# A helical minibinder on a bacterial DUF4365 domain

The surface that the binder covers on its target, a bacterial DUF4365 domain-containing protein, runs from a loop near the N-terminus, across hydrophobic side chains on neighbouring strands and loops, to the end of a helix. The binder lays two helices, 63 residues in all, over this surface. All structures and binding outcomes described here are computed, and none has been measured.

Target sequence: MTFRPKYETFEDLSKETIAIKKFISSFGEPVDFAKLPIQYKMDFCLIDNKTIKTFVEVKCRTNEKIAFSTYIISMSKVVVARSYSDFGVNCILLVQWTDQMGWVDLSSKEWDAKIGGRKDRGDWQDIEPVVHIPISEFNTVGEA

Starting binder: QNKSDEEKEKKRELKELEHFEEILEETIKELEKNPNEDKSEILLKIFKPILEEVREMIKYLKS

Backbone model:
């Protein structure tokens, strides 16, 4: 029995790292980042003025943003994000679609909750509460 | 059999933990420069326990 890795697979980490670097490059100021251990339930932290200010959850999708009217995220992720926000760490969801990148503050609003699950694995045991975030809630990331 | 893959994962995880440890230490240091701010006190209550946990993870991976 060995220690389970605390981080995602190498390939998934590379895609997320590319996304966070694109996101940070859109800022007008230097901001650094570090990968979080998986137990903290967020992918990265952002460092501004030598201080951790923000946690970021990164998702890379294979569709265009407008392919669906809402973005679906686990309720447990939203609850974790709100808990961090109560202690003063901002938590955002960063999504890289095939045609654009956008972000939303996970603690900014109460969105509709539903029971949902993953069908793509043939395993209905992953049915869990989810939150539907309207696509219009995302702030588009642009490069100047 | 798959020791090379496990060693690569362990090395990568250690590198990332040590980087996060450094960032946590700098964050705590900066927050302690201004301890009278309400946000500083609250954030220290979060980051100090996280730093302790990260140091334990590093010890485990090096053992």
């Amino acid at each position: 029995m060995t220690f389970r890795p605390k981080y995602e697979t190498f390939e998934d980490l590379s895609k997320e790292t590319i996304a966070i670097k694109k996101f940070i490059s859109s800022f007008g100021e230097p901001v650094d980042f570090a990968k979080l251990p998986i137990q903290y339930k967020m992918d990265f932290c952002l460092i501004d003025n030598k201080t951790i200010k923000t946690f970021v959850e990164v998702k890379c999708r294979t569709n265009e943003k407008i392919a669906f009217s809402t973005y679906i995220i686990s309720m447990s992720k939203v609850v974790v994000a709100r808990s961090y926000s109560d202690f003063g760490v901002n938590c955002i969801l960063l999504v890289q679609w095939t045609d654009q990148m956008g972000w939303v503050d996970l603690s900014s609003k109460e969105w509709d909750a539903k029971i949902g699950g993953r069908k793509d694995r043939g395993d209905w045991q992953d049915i869990e509460p989810v939150v539907h975030i309207p696509i219009s809630e995302f702030n588009t990331v642009g490069e100047a | 059999q798959n020791k090379s893959d496990e060693e690569k994962e362990k090395k990568r995880e250690l590198k990332e933990l040590e980087h996060f440890e450094e960032i946590l230490e700098e964050t705590i240091k900066e927050l302690e420069k201004n301890p009278n701010e309400d946000k500083s006190e609250i954030l220290l209550k979060i980051f100090k326990p996280i730093l302790e946990e990260v140091r334990e993870m590093i010890k485990y991976l090096k053992s």

At the outset, binder Phe20, Ile23 and Leu24 in the first helix cover a patch formed by target Leu36, Pro37, Cys45, Ile47 and Ile52. The second helix reaches target Tyr40, Phe87 and Val89. Each trial modifies the running best, initially this design, and is compared with it.

## Trial 1

The binder bearing Arg12Ile + Glu16Ile + Phe20Trp + Tyr60Phe is predicted to stick to the target far worse than the running best. Beforehand, Arg12 hydrogen-bonds to the backbone of target Glu8, Glu16 lies against target Tyr7 and Lys35, Phe20 occupies the hydrophobic patch, and Tyr60 has no steady partner. The variant has no reliable pose, so the damage cannot be traced.

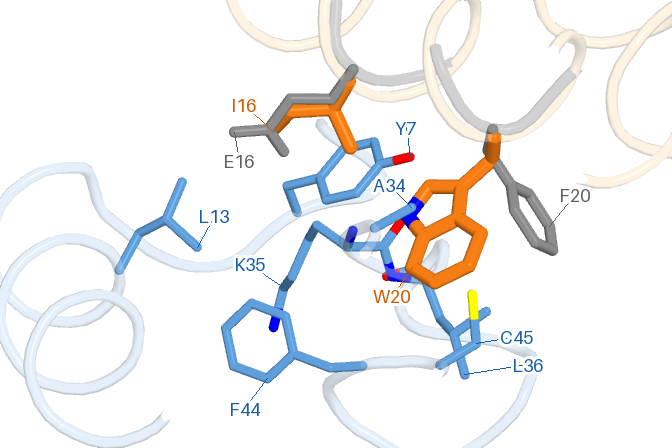
Phe20Trp and Glu16Ile overlaid on the earlier pose near target Tyr7, Lys35 and Leu36, with old side chains gray, new ones orange and target residues blue. Each close-up shows one of several predicted models, with close polar atoms joined by dashes; the description keeps to bonds found in a majority of the models.

## Trial 2

Glu13Asp + Phe20Lys produces much looser predicted binding. Glu13 originally touches target Tyr7, and Phe20 meets target Leu36, Pro37 and Cys45. Burying a charge among nonpolar groups is usually costly, but the variant's placement is too uncertain to confirm this, and the shortened side chain at 13 may contribute.

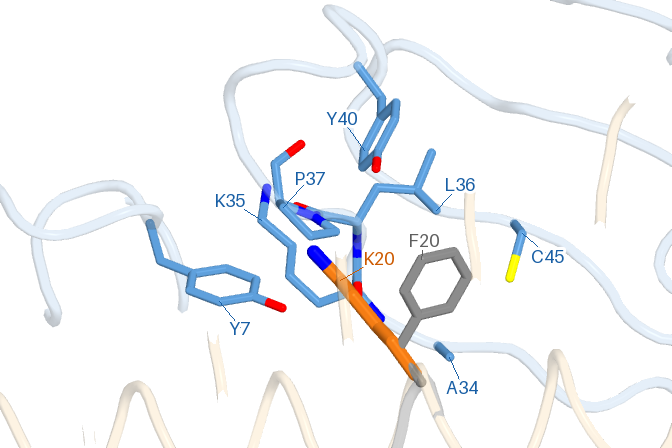
Phe20Lys overlaid on the earlier pose near target Leu36, Pro37 and Cys45.

## Trial 3

With Glu16Met + Phe47Val, the binder's modelled hold loosens greatly. Glu16 gives up its charge beside target Lys35, and Phe47 gives up the ring that reaches target Ile52 and Val89. Either loss could matter, and no dependable pose emerges to distinguish them.

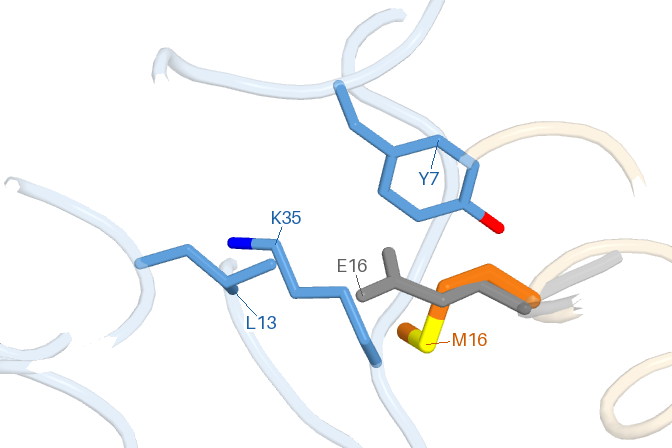
Glu16Met overlaid on the earlier pose near target Tyr7, Leu13 and Lys35.

## Trial 4

The Phe20Val + Met57Trp variant is expected to lose much of its affinity. Valine offers less surface than Phe20 to the hydrophobic patch, while tryptophan adds bulk where Met57 meets target Pro37 and Gln39. A cavity or crowding is conceivable, but the variant cannot be placed with confidence.

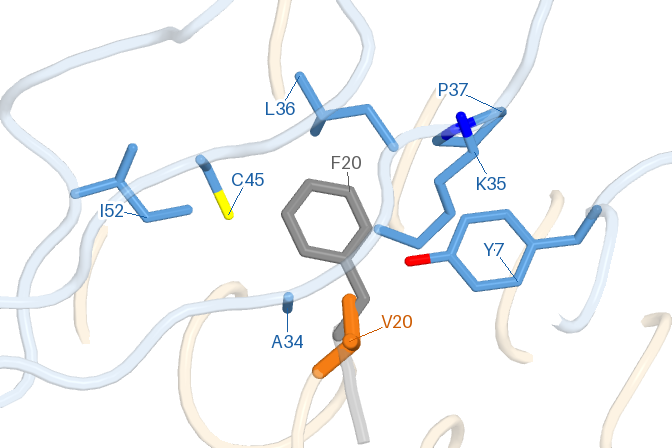
Phe20Val with target Leu36, Pro37, Cys45 and Ile52.

## Trial 5

With Glu13Tyr + His19Trp + Glu53Leu + Tyr60Asp in place, the binder plausibly binds worse, according to the prediction. Large rings replace Glu13 beside target Tyr7 and His19 beside target Ala34, and leucine cannot reproduce the hydrogen bond from Glu53 to target Tyr40. Without a trustworthy pose, the cause remains open, and the starting design is still the running best.

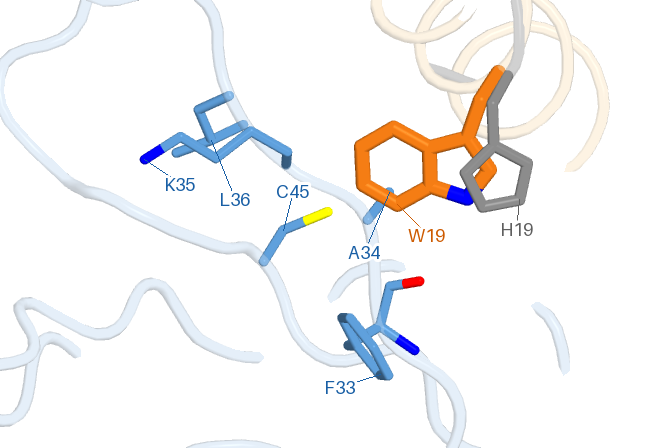
His19Trp overlaid on the earlier pose near target Phe33, Ala34 and Lys35.

## Trial 6

Against the target, the Leu17Trp variant performs better than the running best in the computation. Leucine at this first-helix position touches target Tyr7, whereas tryptophan rests against target Pro37 and Tyr40. Proline and tyrosine rings are good partners for a broad indole face, which may explain the gain.

The pose also shifts. Binder Phe20 trades target Cys45 for Tyr40 and Phe55, and Glu16 reaches target Pro37, while His19 leaves target Ala34 and Ile50 leaves target Tyr40. Trp17 is carried forward.

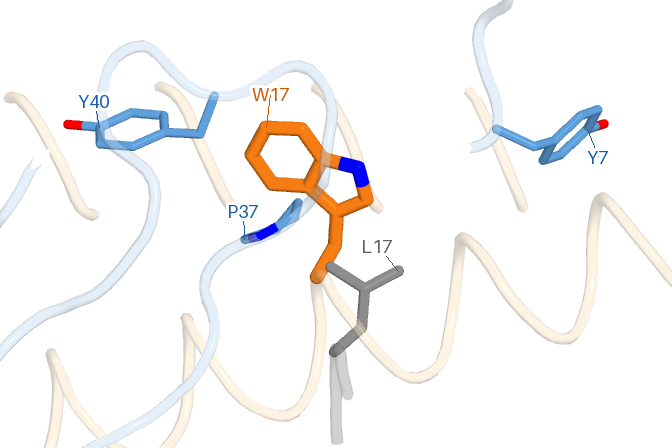
Leu17Trp with target Tyr7, Pro37 and Tyr40.

## Trial 7

The binder bearing Glu9Ala + Glu16Arg is predicted to stick better than the running best. Position 9 has no steady contact in either form. Glu16 touches only target Pro37, but arginine also forms a salt bridge with target Glu8 and lies along target Lys35, despite their like charges. Binder Glu13 gains a hydrogen bond to the backbone of target Ile38, and Phe20 leaves target Pro37. The salt bridge is chemically attractive, although neither substitution is tested alone. Both are kept.

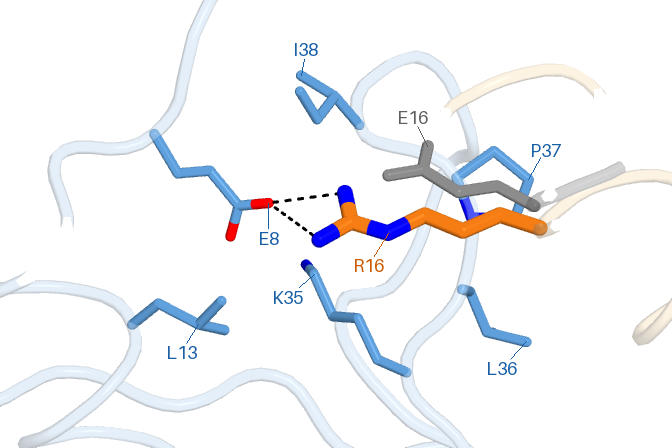
Glu16Arg with target Glu8, Lys35 and Pro37.

## Trial 8

Glu13Pro + Glu26Met + Lys39Arg + Leu43Met gives far looser computed binding, with no reliable pose. In the running best, Glu13 engages target Pro37 and Ile38, Glu26 meets target Lys50, and Lys39 and Leu43 sit by target Gly88. Proline could distort the first helix, and methionine removes a negative charge beside a lysine, but these remain guesses.

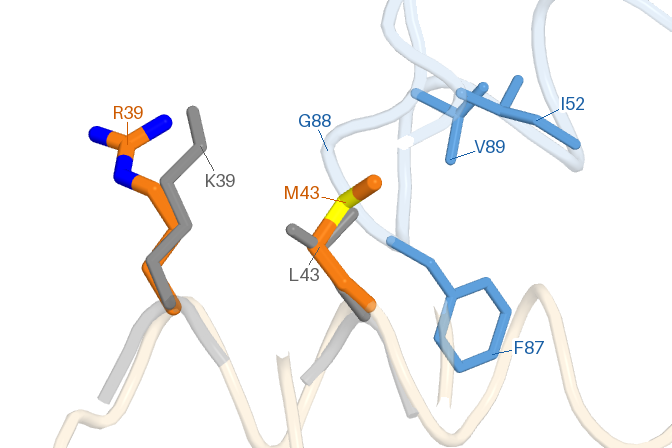
Leu43Met and Lys39Arg overlaid on the earlier pose near target Phe87, Gly88 and Val89.

## Trial 9

With Ile42Tyr, the predicted hold on the target loosens. Both side chains contact target Phe87 from the second helix, so the contacts do not explain the loss. Placing one aromatic ring beside another evidently brings no automatic reward.

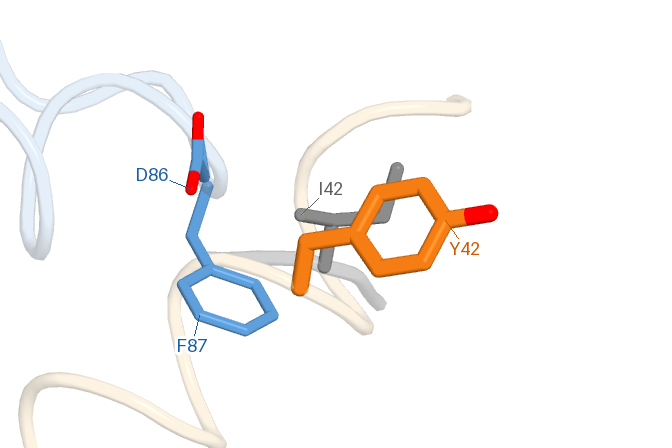
Ile42Tyr with target Asp86 and Phe87.

## Trial 10

The Thr27Ser + Ile46Leu variant is expected to gain affinity. Serine preserves threonine's contact with target Thr51 and its hydrogen bond to the backbone of target Ile52. Leucine keeps isoleucine's partners, target Tyr84 and Phe87, and adds Val89. Elsewhere, binder Arg16, Ile23 and Leu31 reach target Leu36, Cys45 and Thr51 respectively, while Leu43 slips from target Gly88. Both substitutions remove a branch near the backbone, which may let the helices seat more closely. They are carried forward together.

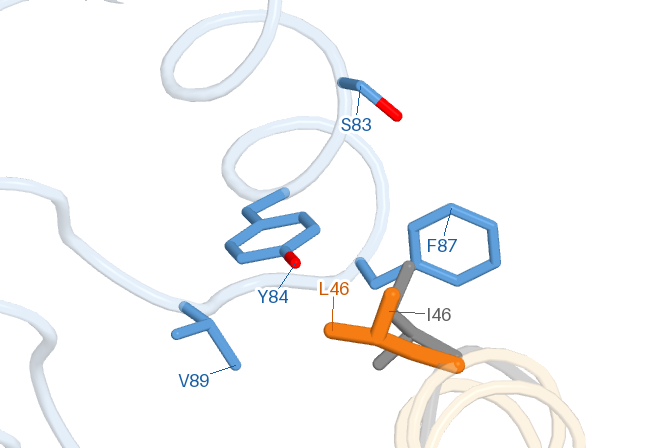
Ile46Leu with target Tyr84, Phe87 and Val89.

## Trial 11

With Arg12Ile + His19Asn in place, the model suggests that the binder binds about the same. Position 12 now has no steady partner with either side chain, and position 19 only grazes target Ala34, so both appear peripheral. Binder Glu13 adds a hydrogen bond to the backbone of target Gln39 without evident benefit, and the running best stands.

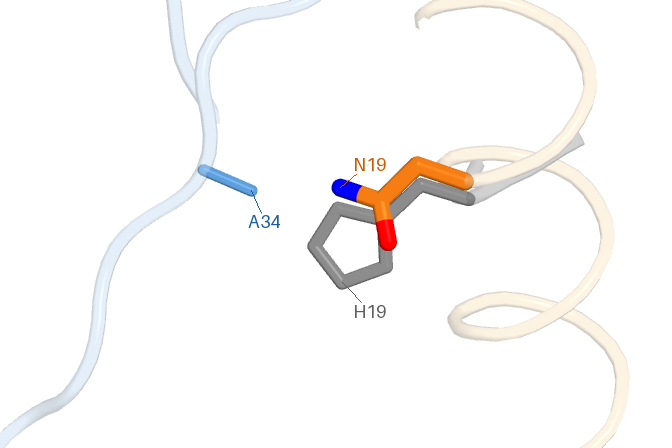
His19Asn with target Ala34.

## Trial 12

The Glu30Thr + Ile42Lys + Leu43Arg + Tyr60Glu variant performs better than the running best in the prediction. Where Leu43 merely brushes the target, Arg43 lies against target Lys53, Gly88 and Val89, in spite of the lysine's charge. It hydrogen-bonds to the backbone of target Gly88, and its own backbone bonds to that of target Phe87. Lys42 retains the contact with that phenylalanine, presumably through its hydrocarbon stem.

Thr30 only skims target Lys50, against which Glu30 rests, and binder Glu26 now forms a salt bridge with that lysine. Glu60 loses the tyrosine's contact with target Phe3. The individual contributions cannot be separated, and all four substitutions are kept.

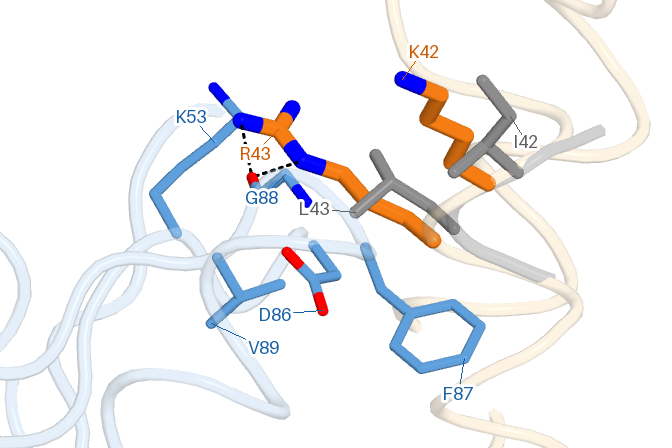
Leu43Arg and Ile42Lys with target Lys53, Phe87, Gly88 and Val89.

## Trial 13

The binder bearing Glu13Met + Arg16Trp + Phe20Trp + Ser27Gln is predicted to stick far worse than the running best. Met13 moves to target Pro5 and Tyr7, abandoning the bond to target Ile38, and Trp16 forfeits the salt bridge with target Glu8. Trp20 gains target Pro37, Cys45 and a hydrogen bond to Tyr40 but leaves Phe55, while Gln27 keeps the backbone bond to target Ile52.

In the shifted pose, binder Trp17 loses target Tyr40, and Ile23 loses target Cys45 and Ile52. The added bulk may be displacing contacts that already fit well.

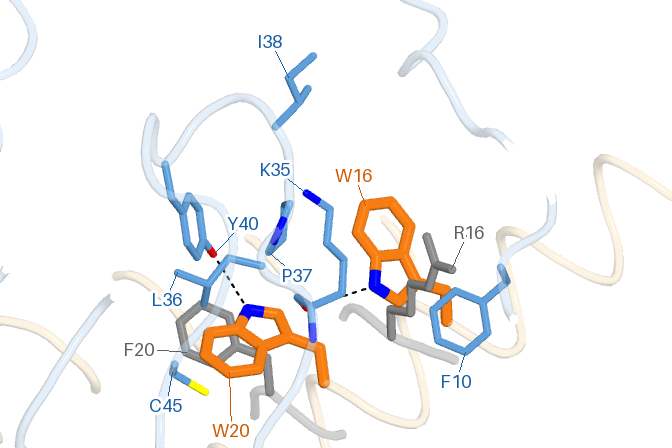
Arg16Trp and Phe20Trp with target Lys35, Leu36, Pro37 and Tyr40.

## Trial 14

Leu31Asn + Lys59Ala produces roughly equivalent modelled binding and is not adopted. Asn31 turns leucine's nonpolar contact with target Thr51 into a hydrogen bond, and position 59 remains without a partner. Binder Thr30 bonds to the backbone of target Lys50, but Glu26 loses its salt bridge and Arg43 leaves target Gly88. Gains and losses may simply cancel.

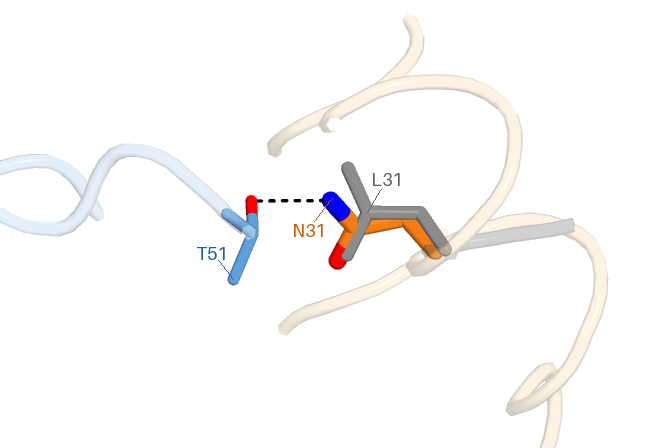
Leu31Asn with target Thr51.

## Trial 15

With Ile50Lys, the computed hold loosens. Isoleucine in the second helix rests against target Tyr84, whereas lysine meets target Tyr40 instead. Binder Arg16 also loses its salt bridge with target Glu8. This single substitution suggests that a compact hydrophobic side chain suits the site better than a long, charged one.

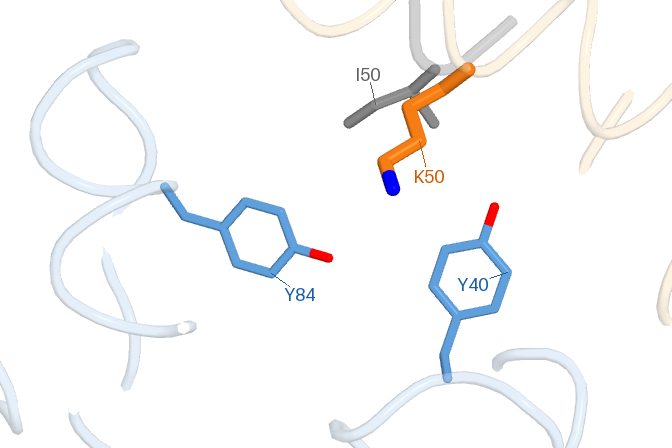
Ile50Lys with target Tyr40 and Tyr84.

## Trial 16

The Glu6Asp + Lys10Arg variant is expected to keep about the affinity of the running best, which stays in place. Neither original residue has a steady contact, and only Asp6 gains one, a hydrogen bond to target Tyr7. A bond at the rim competes with water, which may be why it earns so little.

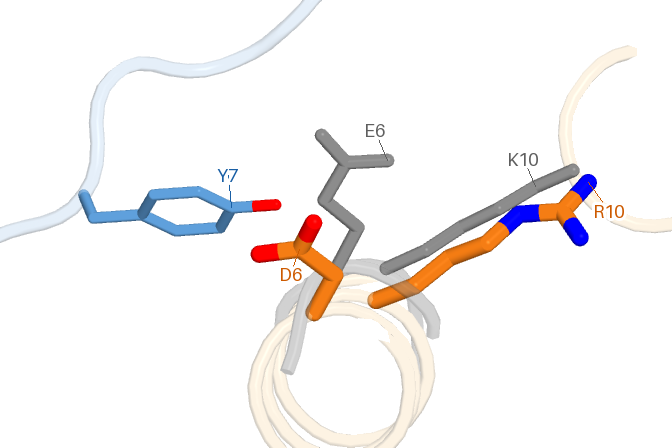
Glu6Asp and Lys10Arg with target Tyr7.

## Trial 17

With Arg43Asp + Lys45Arg in place, the binder is modelled as binding far worse. Position 43 loses its hydrogen bonds to the backbone of target Phe87 and Gly88, and position 45 leaves Phe87. In a different pose, Asp43 pairs with target Arg82 and Arg45 with target Glu110. These salt bridges apparently cannot replace the original fit.

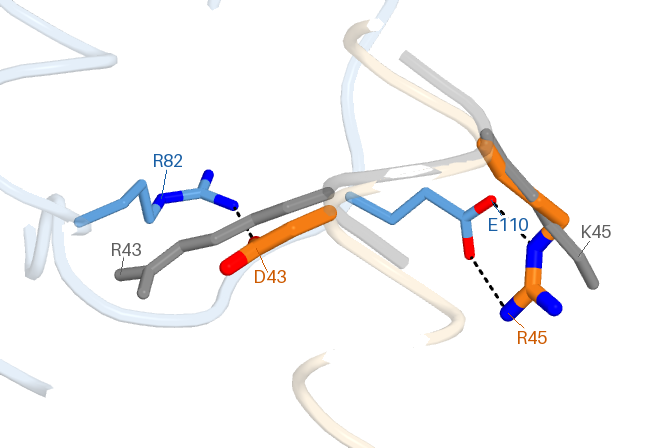
Arg43Asp and Lys45Arg with target Arg82 and Glu110, the old binder overlaid on the new pose.

## Trial 18

The Asp5Pro + Lys39Leu variant performs on par with the running best in the prediction and is not retained. Position 5 has no steady contact either way. In the binder's loop, leucine touches target Gly88 just as lysine does, suggesting that charge matters little there. Binder Met57 also reaches target Met1, to no apparent advantage.

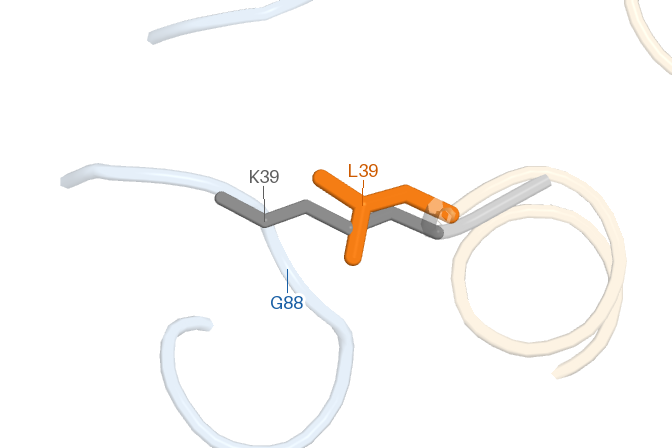
Lys39Leu with target Gly88.

## What the target wants from a binder

The overall best is the design from trial 12, which carries Glu9Ala + Glu16Arg + Leu17Trp + Thr27Ser + Glu30Thr + Ile42Lys + Leu43Arg + Ile46Leu + Tyr60Glu. It is predicted to bind far better than the starting design, with a confidently modelled interface.

Final binder: QNKSDEEKAKKRELKRWEHFEEILEESIKTLEKNPNEDKSEKRLKLFKPILEEVREMIKELKS

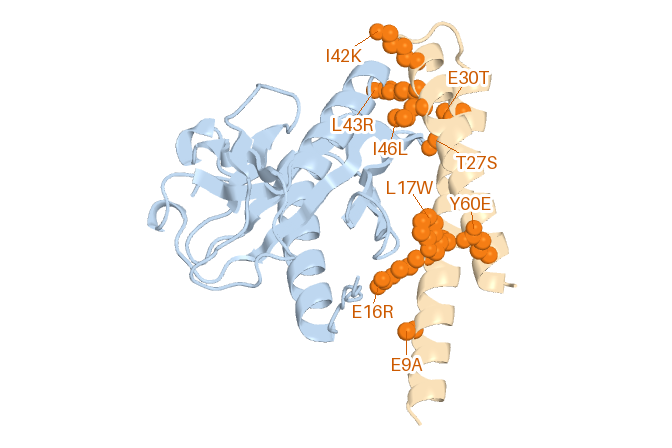
The whole final complex, with the target pale blue, the binder pale orange and side chains that differ from the start as orange spheres.

The predictions favor a hydrophobic centre. In the first helix, this means tryptophan at 17 against target Pro37 and Tyr40, the only gain isolated by a single substitution. Beside it belong phenylalanine at 20 and aliphatic side chains at 23 and 24, covering target Leu36, Cys45, Ile47, Ile52 and Phe55. In the second helix, Leu46, Phe47 and Ile50 supply nonpolar surface for target Ile52, Tyr84, Phe87 and Val89.

Around this centre, the favored design places polar anchors, although their support comes from combined substitutions. Binder Arg16 and Glu26 pair with target Glu8 and Lys50, while Glu13, Ser27 and Arg43 hydrogen-bond to the target backbone at Ile38, Ile52 and Gly88.

The predictions disfavor tyrosine at binder position 42 and lysine at 50. They also counsel against replacing Phe20 or Phe47, or putting aspartate at 43, though these changes are only tried alongside others. Extra contacts at the rim, or salt bridges gained by abandoning the pose, bring no predicted improvement.